# Mutating a minibinder against an AraC effector-binding domain

The target is an AraC effector-binding domain-containing protein from Actinomycetes.

Target sequence: MSGYEVRVEERAGRPAAVIRADVPYDDLATFLSGAFTEVMGAVAEQGASLAGPPFGRYTPTERGFGVTAGFPVDRPMPARGRVVPDKLTSGAVAVTLHTGPYSDVGEAYRAVMQWVSAHGMTVAGEAWETYLDGPEVALPRTEVCLPCTRAAATGA

Starting binder: MSEDEEKLKKFFEELIEELMEEFGLDDEQEEYVRSFLDRFVKRFLKKKDGKENEDKIIRALLIMIIYVVQNR

The two are predicted to dock like this:
């Protein structure tokens, strides 16, 4: 329907360095830019290396979203100021690629949810966005990732 | 309320009904999603950039639906 291709990947749990905050939705871009910069600085300061592109994981809150924003890293890192350790979800993840404005990314969320439902799977955790391109790219690529698992027979 | 604001509200009401049916939300999940969206729509209807706000609200709605579905 939407032209999104969805695939399931088996992901290894990876250590991450992140900042968490309750962010009004209108402020997301400014928060993410600052958070990614601060996380990169903390990782470099501790002699660790980034292990992939930046990501944002979102949960709803009363004012907007609880945001976990940061990078996967090559080793677990201790907390330093606002930068704290986290871990990327391991296991099966439904993934699709959104090419275009960040404001349109909802279509990709709908696509992965539809795919998971249509294939007899269950949502198994919080979705996240992986940002493959920087802000200078006209049509940036954003992966939308939805943890999933095979639906089990429910007894109760 | 302007003509544009009324169209936006109707659009979201119709979208919510589609998504709830599509993803099989129960009454409790539906009420939670509607309460969340009502707060978001009220906040963004005061902004001048209505189209960009529509897209932001759609993203927020889908994230909320994922949240309620995974937290049974």
């Amino acid at each position: 329907m939407s032209g999104y291709e969805v695939r399931v990947e088996e992901r290894a749990g990876r250590p991450a360095a992140v900042i968490r905050a309750d962010v009004p939705y209108d402020d997301l871009a400014t928060f993410l830019s600052g958070a990614f910069t601060e996380v990169m600085g903390a990782v470099a300061e501790q002699g660790a290396s980034l292990a992939g592109p930046p990501f944002g994981r979102y949960t709803p809150t009363e004012r907007g979203f609880g945001v976990t924003a940061g990078f996967p890293v090559d080793r677990p890192m201790p907390a330093r100021g606002r930068v704290v350790p986290d871990k990327l979800t391991s296991g099966a993840v439904a993934v699709t690629l959104h090419t275009g404005p960040y404001s349109d990314v909802g279509e990709a969320y709908r696509a992965v949810m539809q795919w998971v439902s249509a294939h007899g799977m269950t949502v198994a955790g919080e979705a996240w966005e992986t940002y493959l391109d920087g802000p200078e790219v006209a049509l940036p690529r954003t992966e939308v990732c939805l943890p999933c698992t095979r639906a089990a027979a429910t007894g109760a | 309320m302007s003509e544009d604001e009324e169209k936006l509200k109707k659009f979201f009401e119709e979208l919510i009904e589609e998504l709830m049916e599509e993803f099989g939300l129960d009454d409790e999940q539906e009420e939670y999603v509607r309460s969340f969206l009502d707060r978001f729509v009220k906040r963004f209807l005061k902004k001048k950039d209505g189209k960009e706000n529509e897209d932001k609200i759609i993203r927020a709605l889908l994230i909320m639906i994922i949240y309620v579905v995974q937290n049974r």

All structures here are models, and every binding effect is a prediction drawn from them rather than a measurement.

## 1. R39Q

The R39Q variant will presumably bind about as well as the starting binder, which remains the working design. Arg39, in binder helix 2, only grazes the target's Glu62, and glutamine does the same. So marginal a contact seems to gain little from a positive charge.

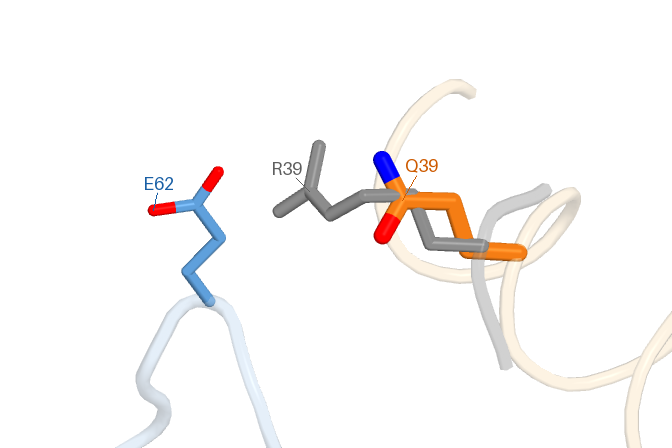
R39Q beside target Glu62, with the old side chain gray, the new one orange and the target blue. Here and below, any dashes link polar atoms that lie close in one sampled model; only those that persist from model to model count as bonds in the text.

## 2. E22R

Predicted affinity after E22R stands below that of the working design, and the mutation is dropped. Glu22, in binder helix 1, rests against target Gln114, whereas the arginine variant cannot be placed reliably. Reversing the charge near the target's positive Arg110 may be unfavorable.

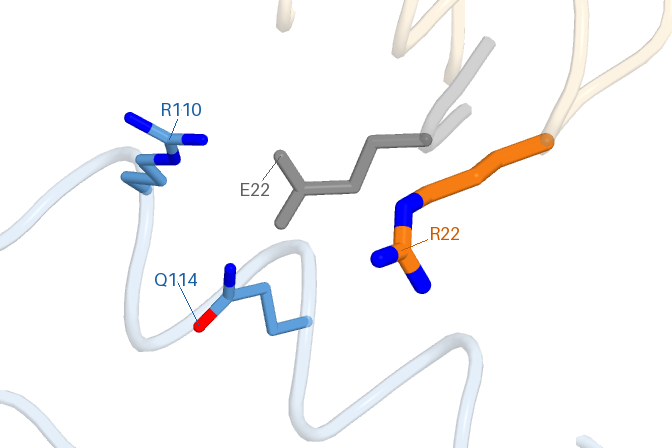
E22R laid onto the earlier pose, with target Arg110 and Gln114.

## 3. L19Y+I63T

L19Y+I63T is a predicted loss for binding and is set aside. The binder's Leu19 lies against target Arg110, and its Ile63, in helix 3, sits among target Tyr58, Phe65 and Tyr109. No dependable pose emerges for the candidate. A small, polar threonine may suit that aromatic cluster poorly, but tyrosine could also be responsible.

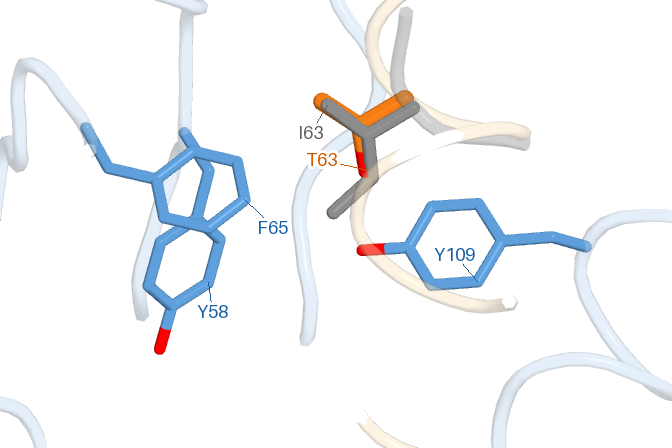
I63T with target Tyr58, Phe65 and Tyr109.

## 4. Q70S

In silico, the Q70S variant's affinity is on par with that of the working design, which stays unchanged. Near the end of binder helix 3, glutamine and serine both touch target Gly125, so this contact apparently needs no long side chain. A new hydrogen bond from binder Arg43 to the backbone of target Arg63 brings no evident benefit.

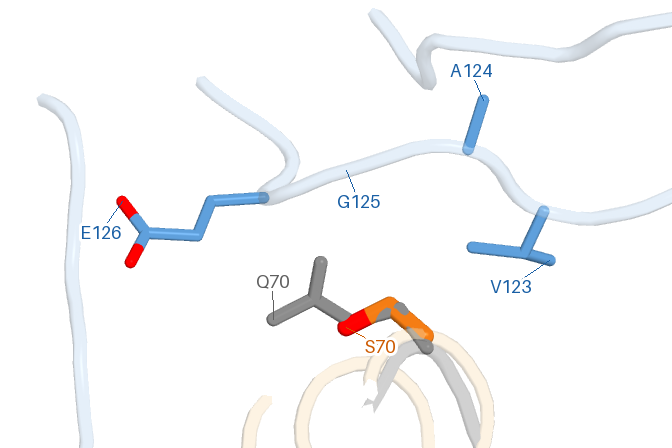
Q70S beside target Val123, Ala124, Gly125 and Glu126.

## 5. F44R+R59M

It would seem that F44R+R59M leaves predicted affinity far lower, and the pair is discarded. Binder Phe44 leans on target Tyr25. Binder Arg59, in helix 3, hydrogen-bonds to the target's Tyr25 and Tyr58, touches Val105 and forms a salt bridge with Glu129. The candidate has no trustworthy pose. Losing either the aromatic ring or the polar network could account for this.

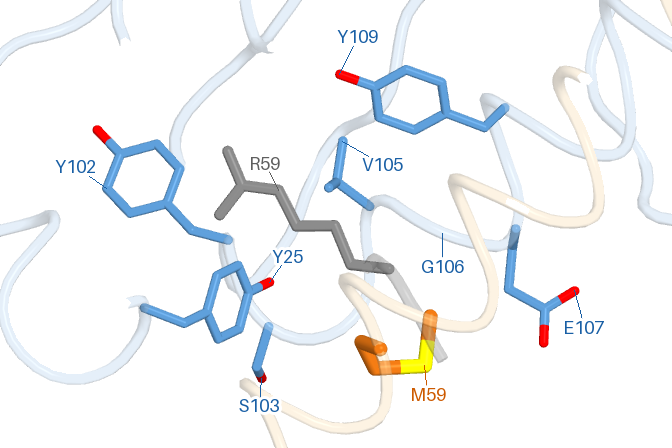
R59M laid onto the earlier pose, with target residues including Tyr25, Val105 and Tyr109.

## 6. L19F

The modeled effect of L19F is improved target engagement, and this candidate becomes the working design. In binder helix 1, leucine reaches only the target's Arg110, while phenylalanine also covers Met113 and Gln114. The broad ring probably fits more fully against this target helix. Nearby, binder Glu18 gains a hydrogen bond to target Gln114. The result suggests that a ring at position 19 is not in itself the trouble in candidate 3.

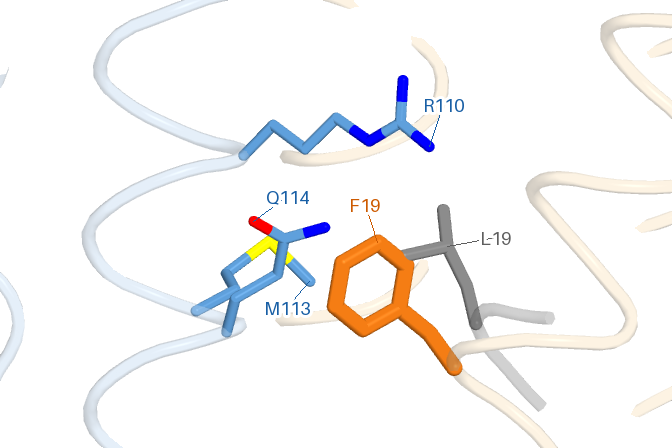
L19F with target Arg110, Met113 and Gln114, the old binder laid onto the new pose.

## 7. Y67I

The Y67I variant is expected to bind more strongly than the working design and replaces it. Tyr67, in binder helix 3, contacts the target's Thr59 and Pro60, and isoleucine keeps only Thr59. However, the binder's Ala60 and Ile63 now reach target Pro60, although Ile63 leaves target Phe65. The smaller side chain may let the helix settle more snugly against the target strand.

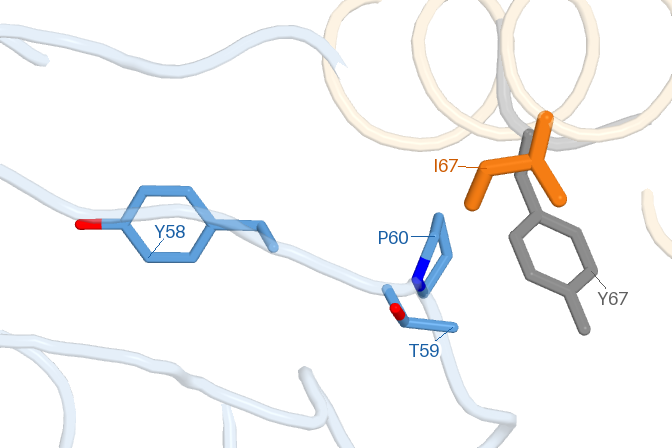
Y67I with target Tyr58, Thr59 and Pro60.

## 8. L62Q

Computed affinity after L62Q falls far below that of the working design, so leucine stays. Leu62, in binder helix 3, nestles against the target's Tyr109, Arg110 and Met113. With glutamine, the binding arrangement becomes uncertain. The likely reason is that a polar amide is costly to bury against a ring, a methionine and the hydrocarbon stem of an arginine.

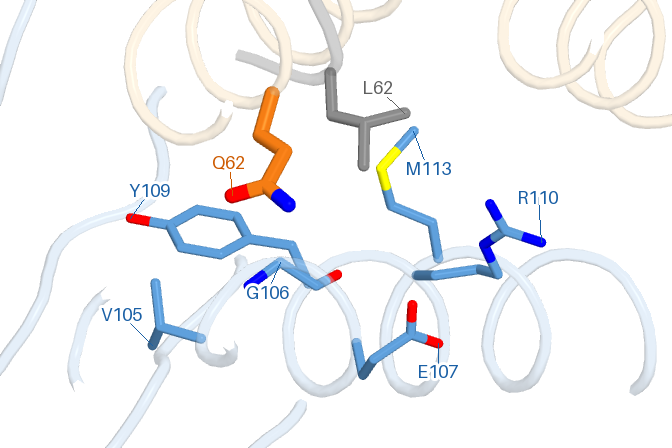
L62Q with target residues including Tyr109, Arg110 and Met113.

## 9. R59L+L62M

R59L+L62M is a loss for modeled binding and is not kept. Leucine at binder position 59 retains the target's Val105 and Tyr109 and adds Phe65 and Gly106, but gives up the salt bridge to Glu129. Methionine at 62 keeps leucine's partners. Leaving target Glu129 unpaired is a plausible cost, though the more flexible methionine may contribute.

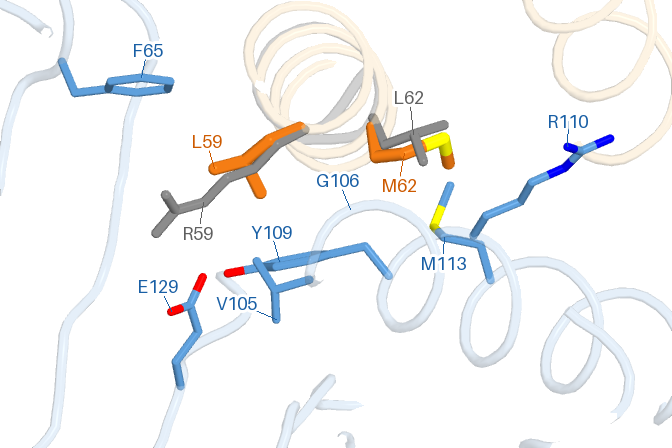
R59L+L62M with target residues including Phe65, Tyr109, Met113 and Glu129.

## 10. L15E

In silico, the L15E variant's affinity matches that of the working design, which is retained. Leu15, in binder helix 1, lies against target Arg110, and glutamate instead forms a salt bridge and a backbone hydrogen bond with that residue. Meanwhile binder Glu18 loses its own salt bridge to the same arginine. One ion pair appears simply to replace another.

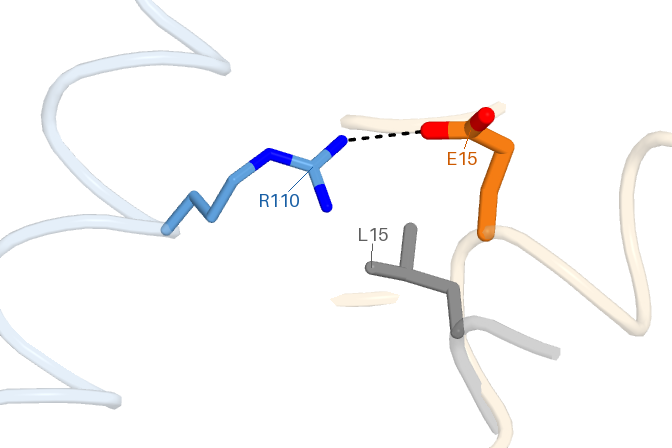
L15E beside target Arg110.

## 11. F36I+R59K

F36I+R59K appears to leave predicted affinity lower, and neither mutation is carried forward. Phe36, in binder helix 2, covers the target's Pro60 and Thr61, while isoleucine makes no lasting contact. Lysine at binder position 59 preserves the target contacts with Val105, Tyr109 and Glu129 and adds Tyr58. The missing ring is the more visible loss, but the two effects cannot be separated.

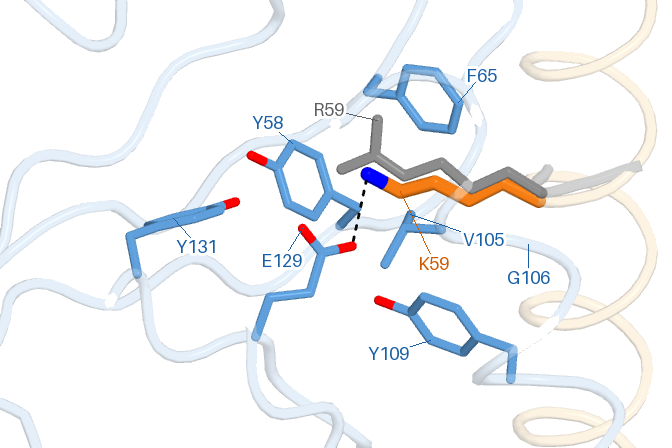
R59K with target residues including Tyr58, Val105, Tyr109 and Glu129.

## 12. K56V+R59H

The computed effect of K56V+R59H is greatly reduced target engagement, so the working design stands. In binder helix 3, Val56 touches target Tyr25 as lysine does. His59 keeps the target's Val105 and Tyr109 but meets Glu129 through a hydrogen bond instead of a salt bridge. These modest changes do not explain so large a drop. The loss of positive charge from both positions may matter.

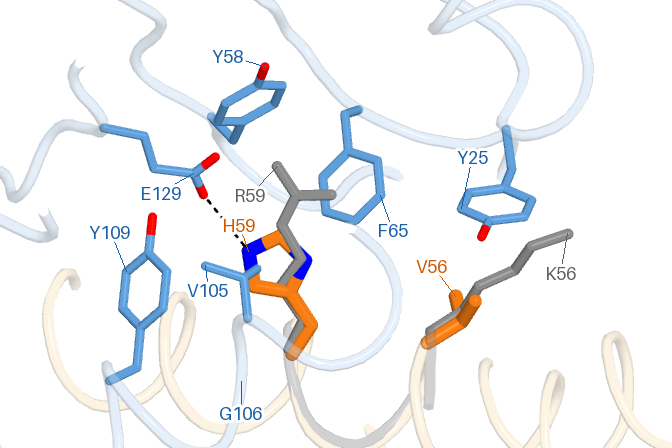
K56V+R59H with target residues including Tyr25, Val105, Tyr109 and Glu129.

## 13. L62V+V69A

The L62V+V69A variant will presumably bind far more weakly than the working design and is dropped. Both mutations shorten side chains in binder helix 3. Val62 still meets the target's Tyr109 and Arg110 but no longer reaches Met113, and Ala69 still touches target Val123. An underfilled site at 62 would fit the sensitivity seen with L62Q, although alanine may share the cost.

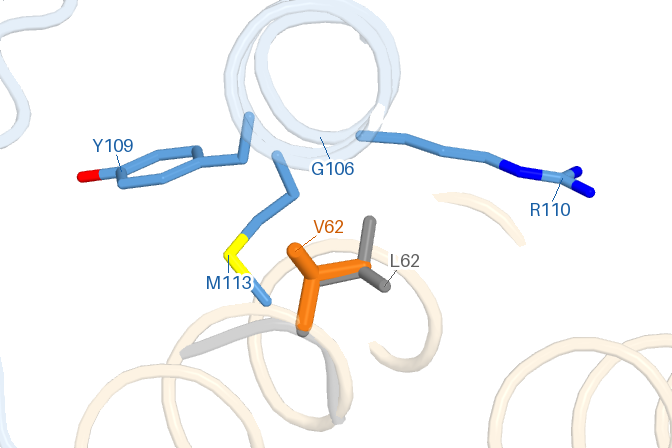
L62V with target Gly106, Tyr109, Arg110 and Met113.

## 14. V69I

Predicted affinity after V69I stands level with that of the working design, so valine remains. Both side chains rest on target Val123 from late in binder helix 3. The extra carbon finds no new partner, which suggests that valine already covers what is available here.

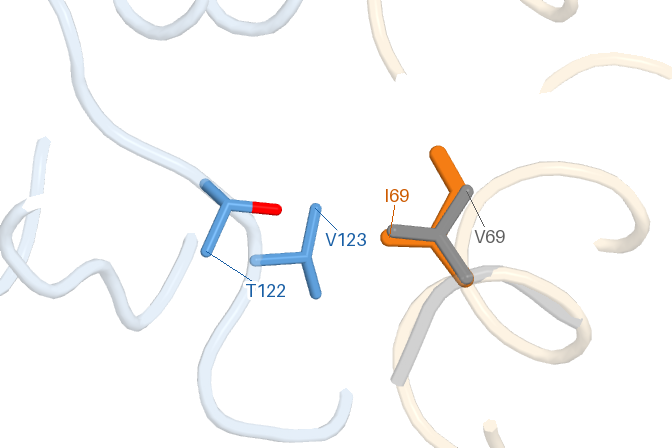
V69I beside target Thr122 and Val123.

## 15. L15I+Q70N

L15I+Q70N is a predicted gain for binding and becomes the working design. Binder Ile15 only brushes target Arg110, which leucine contacts more fully. At binder position 70, glutamine touches the target's Gly125 and Glu126 and hydrogen-bonds to the Glu126 backbone. Asparagine instead lies against Val123 and Gly125 and bonds to the Gly125 backbone. The shorter amide may fit this target loop better, but neither mutation is tested alone.

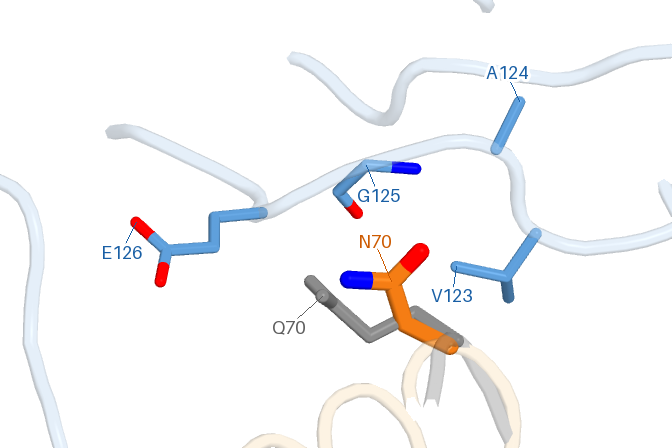
Q70N beside target Val123, Ala124, Gly125 and Glu126.

## 16. E22D+R59W

In silico, the E22D+R59W variant's affinity improves greatly over that of the working design, and both mutations are adopted. Binder Asp22 keeps glutamate's contact with target Ser117 and hydrogen-bonds to it. At binder position 59, arginine touches the target's Val105 and pairs with Glu129. Tryptophan spreads across the target's Leu28, Tyr58, Phe65, Val105, Gly106 and Tyr109, while still hydrogen-bonding to Glu129.

The indole ring offers a large nonpolar face together with an NH donor, so it can plausibly fill the pocket and satisfy the glutamate without a charge. The leucine, methionine, lysine and histidine tried here all lack that combination. Still, every mutation at 59 comes with a partner, and Asp22 may share in this gain.

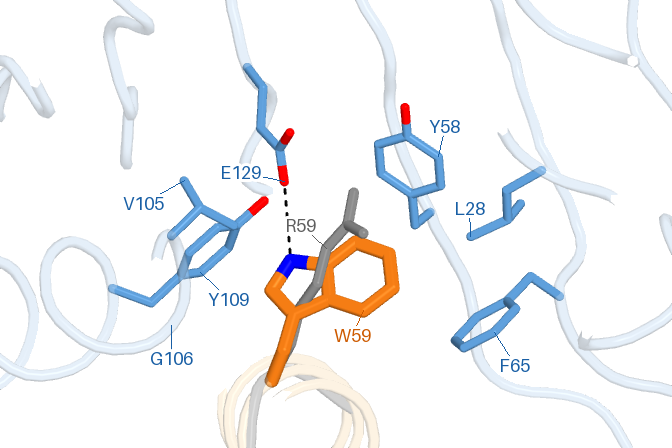
R59W among target Leu28, Tyr58, Phe65, Val105, Gly106, Tyr109 and Glu129.

## 17. K47R

It would seem that K47R leaves modeled affinity where it was, and lysine is kept. Lys47, in the binder loop between helices 2 and 3, only skims target Asp26, and arginine makes no persistent contact. This position probably lies too far out for the exchange to matter.

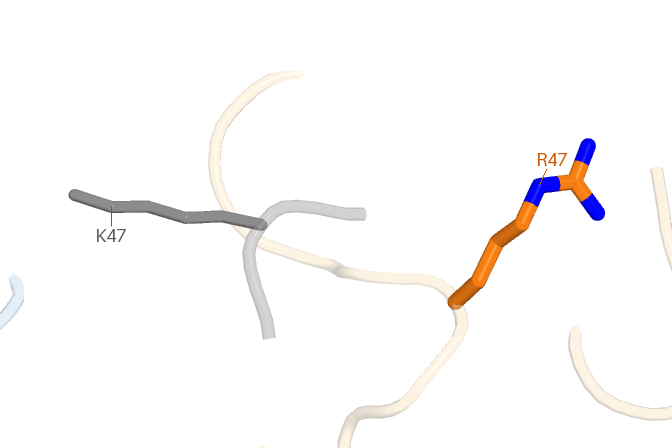
K47R with the old binder laid onto the new pose and no target residue close enough to draw.

## What this target wants from a binder

The best design is candidate 16, which carries L15I+L19F+E22D+R59W+Y67I+Q70N. It is predicted to bind far better than the starting binder, and its interface is modeled with confidence.

Final binder: MSEDEEKLKKFFEEIIEEFMEDFGLDDEQEEYVRSFLDRFVKRFLKKKDGKENEDKIIWALLIMIIIVVNNR

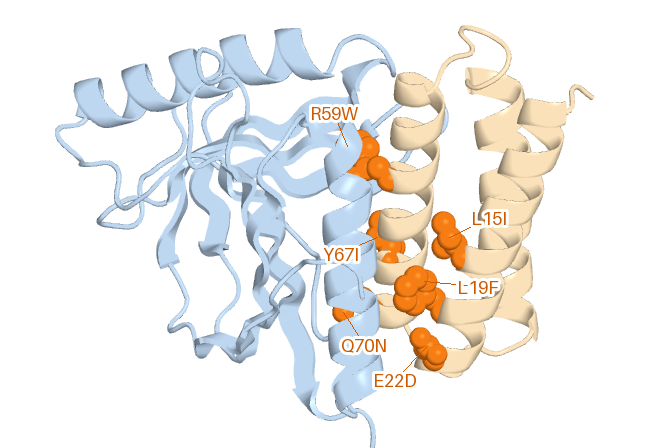
The whole final complex, with the target pale blue, the binder pale orange and the side chains that differ from the start as orange spheres.

The predictions favor a largely nonpolar face on binder helix 3. At 59 they point to tryptophan, filling the aromatic pocket while donating a hydrogen bond to target Glu129. They favor leucine at 62, against the target's Tyr109 and Met113, flanked by the binder's Ile63 and Ile66. Isoleucine is preferred to tyrosine at 67, and valine suffices at 69.

The other helices supply aromatic rings. Binder Phe19 and Phe23 cover the target helix around Met113, while binder Phe36, Phe40 and Phe44 line the target surface around Pro60, Phe65 and Tyr25. Short polar side chains at the rim, the binder's Asp22 and Asn70, meet target Ser117 and the Gly125 backbone, though each is supported only as part of a pair.

The predictions argue most directly against glutamine at binder position 62 and arginine at 22. With less certainty, they discourage shrinking 62 or 63 and removing the rings at 36 or 44. The charge changes tried at binder positions 15 and 39, and the conservative swap at 47, make little computed difference, so the models favor attending first to the fit of the buried side chains.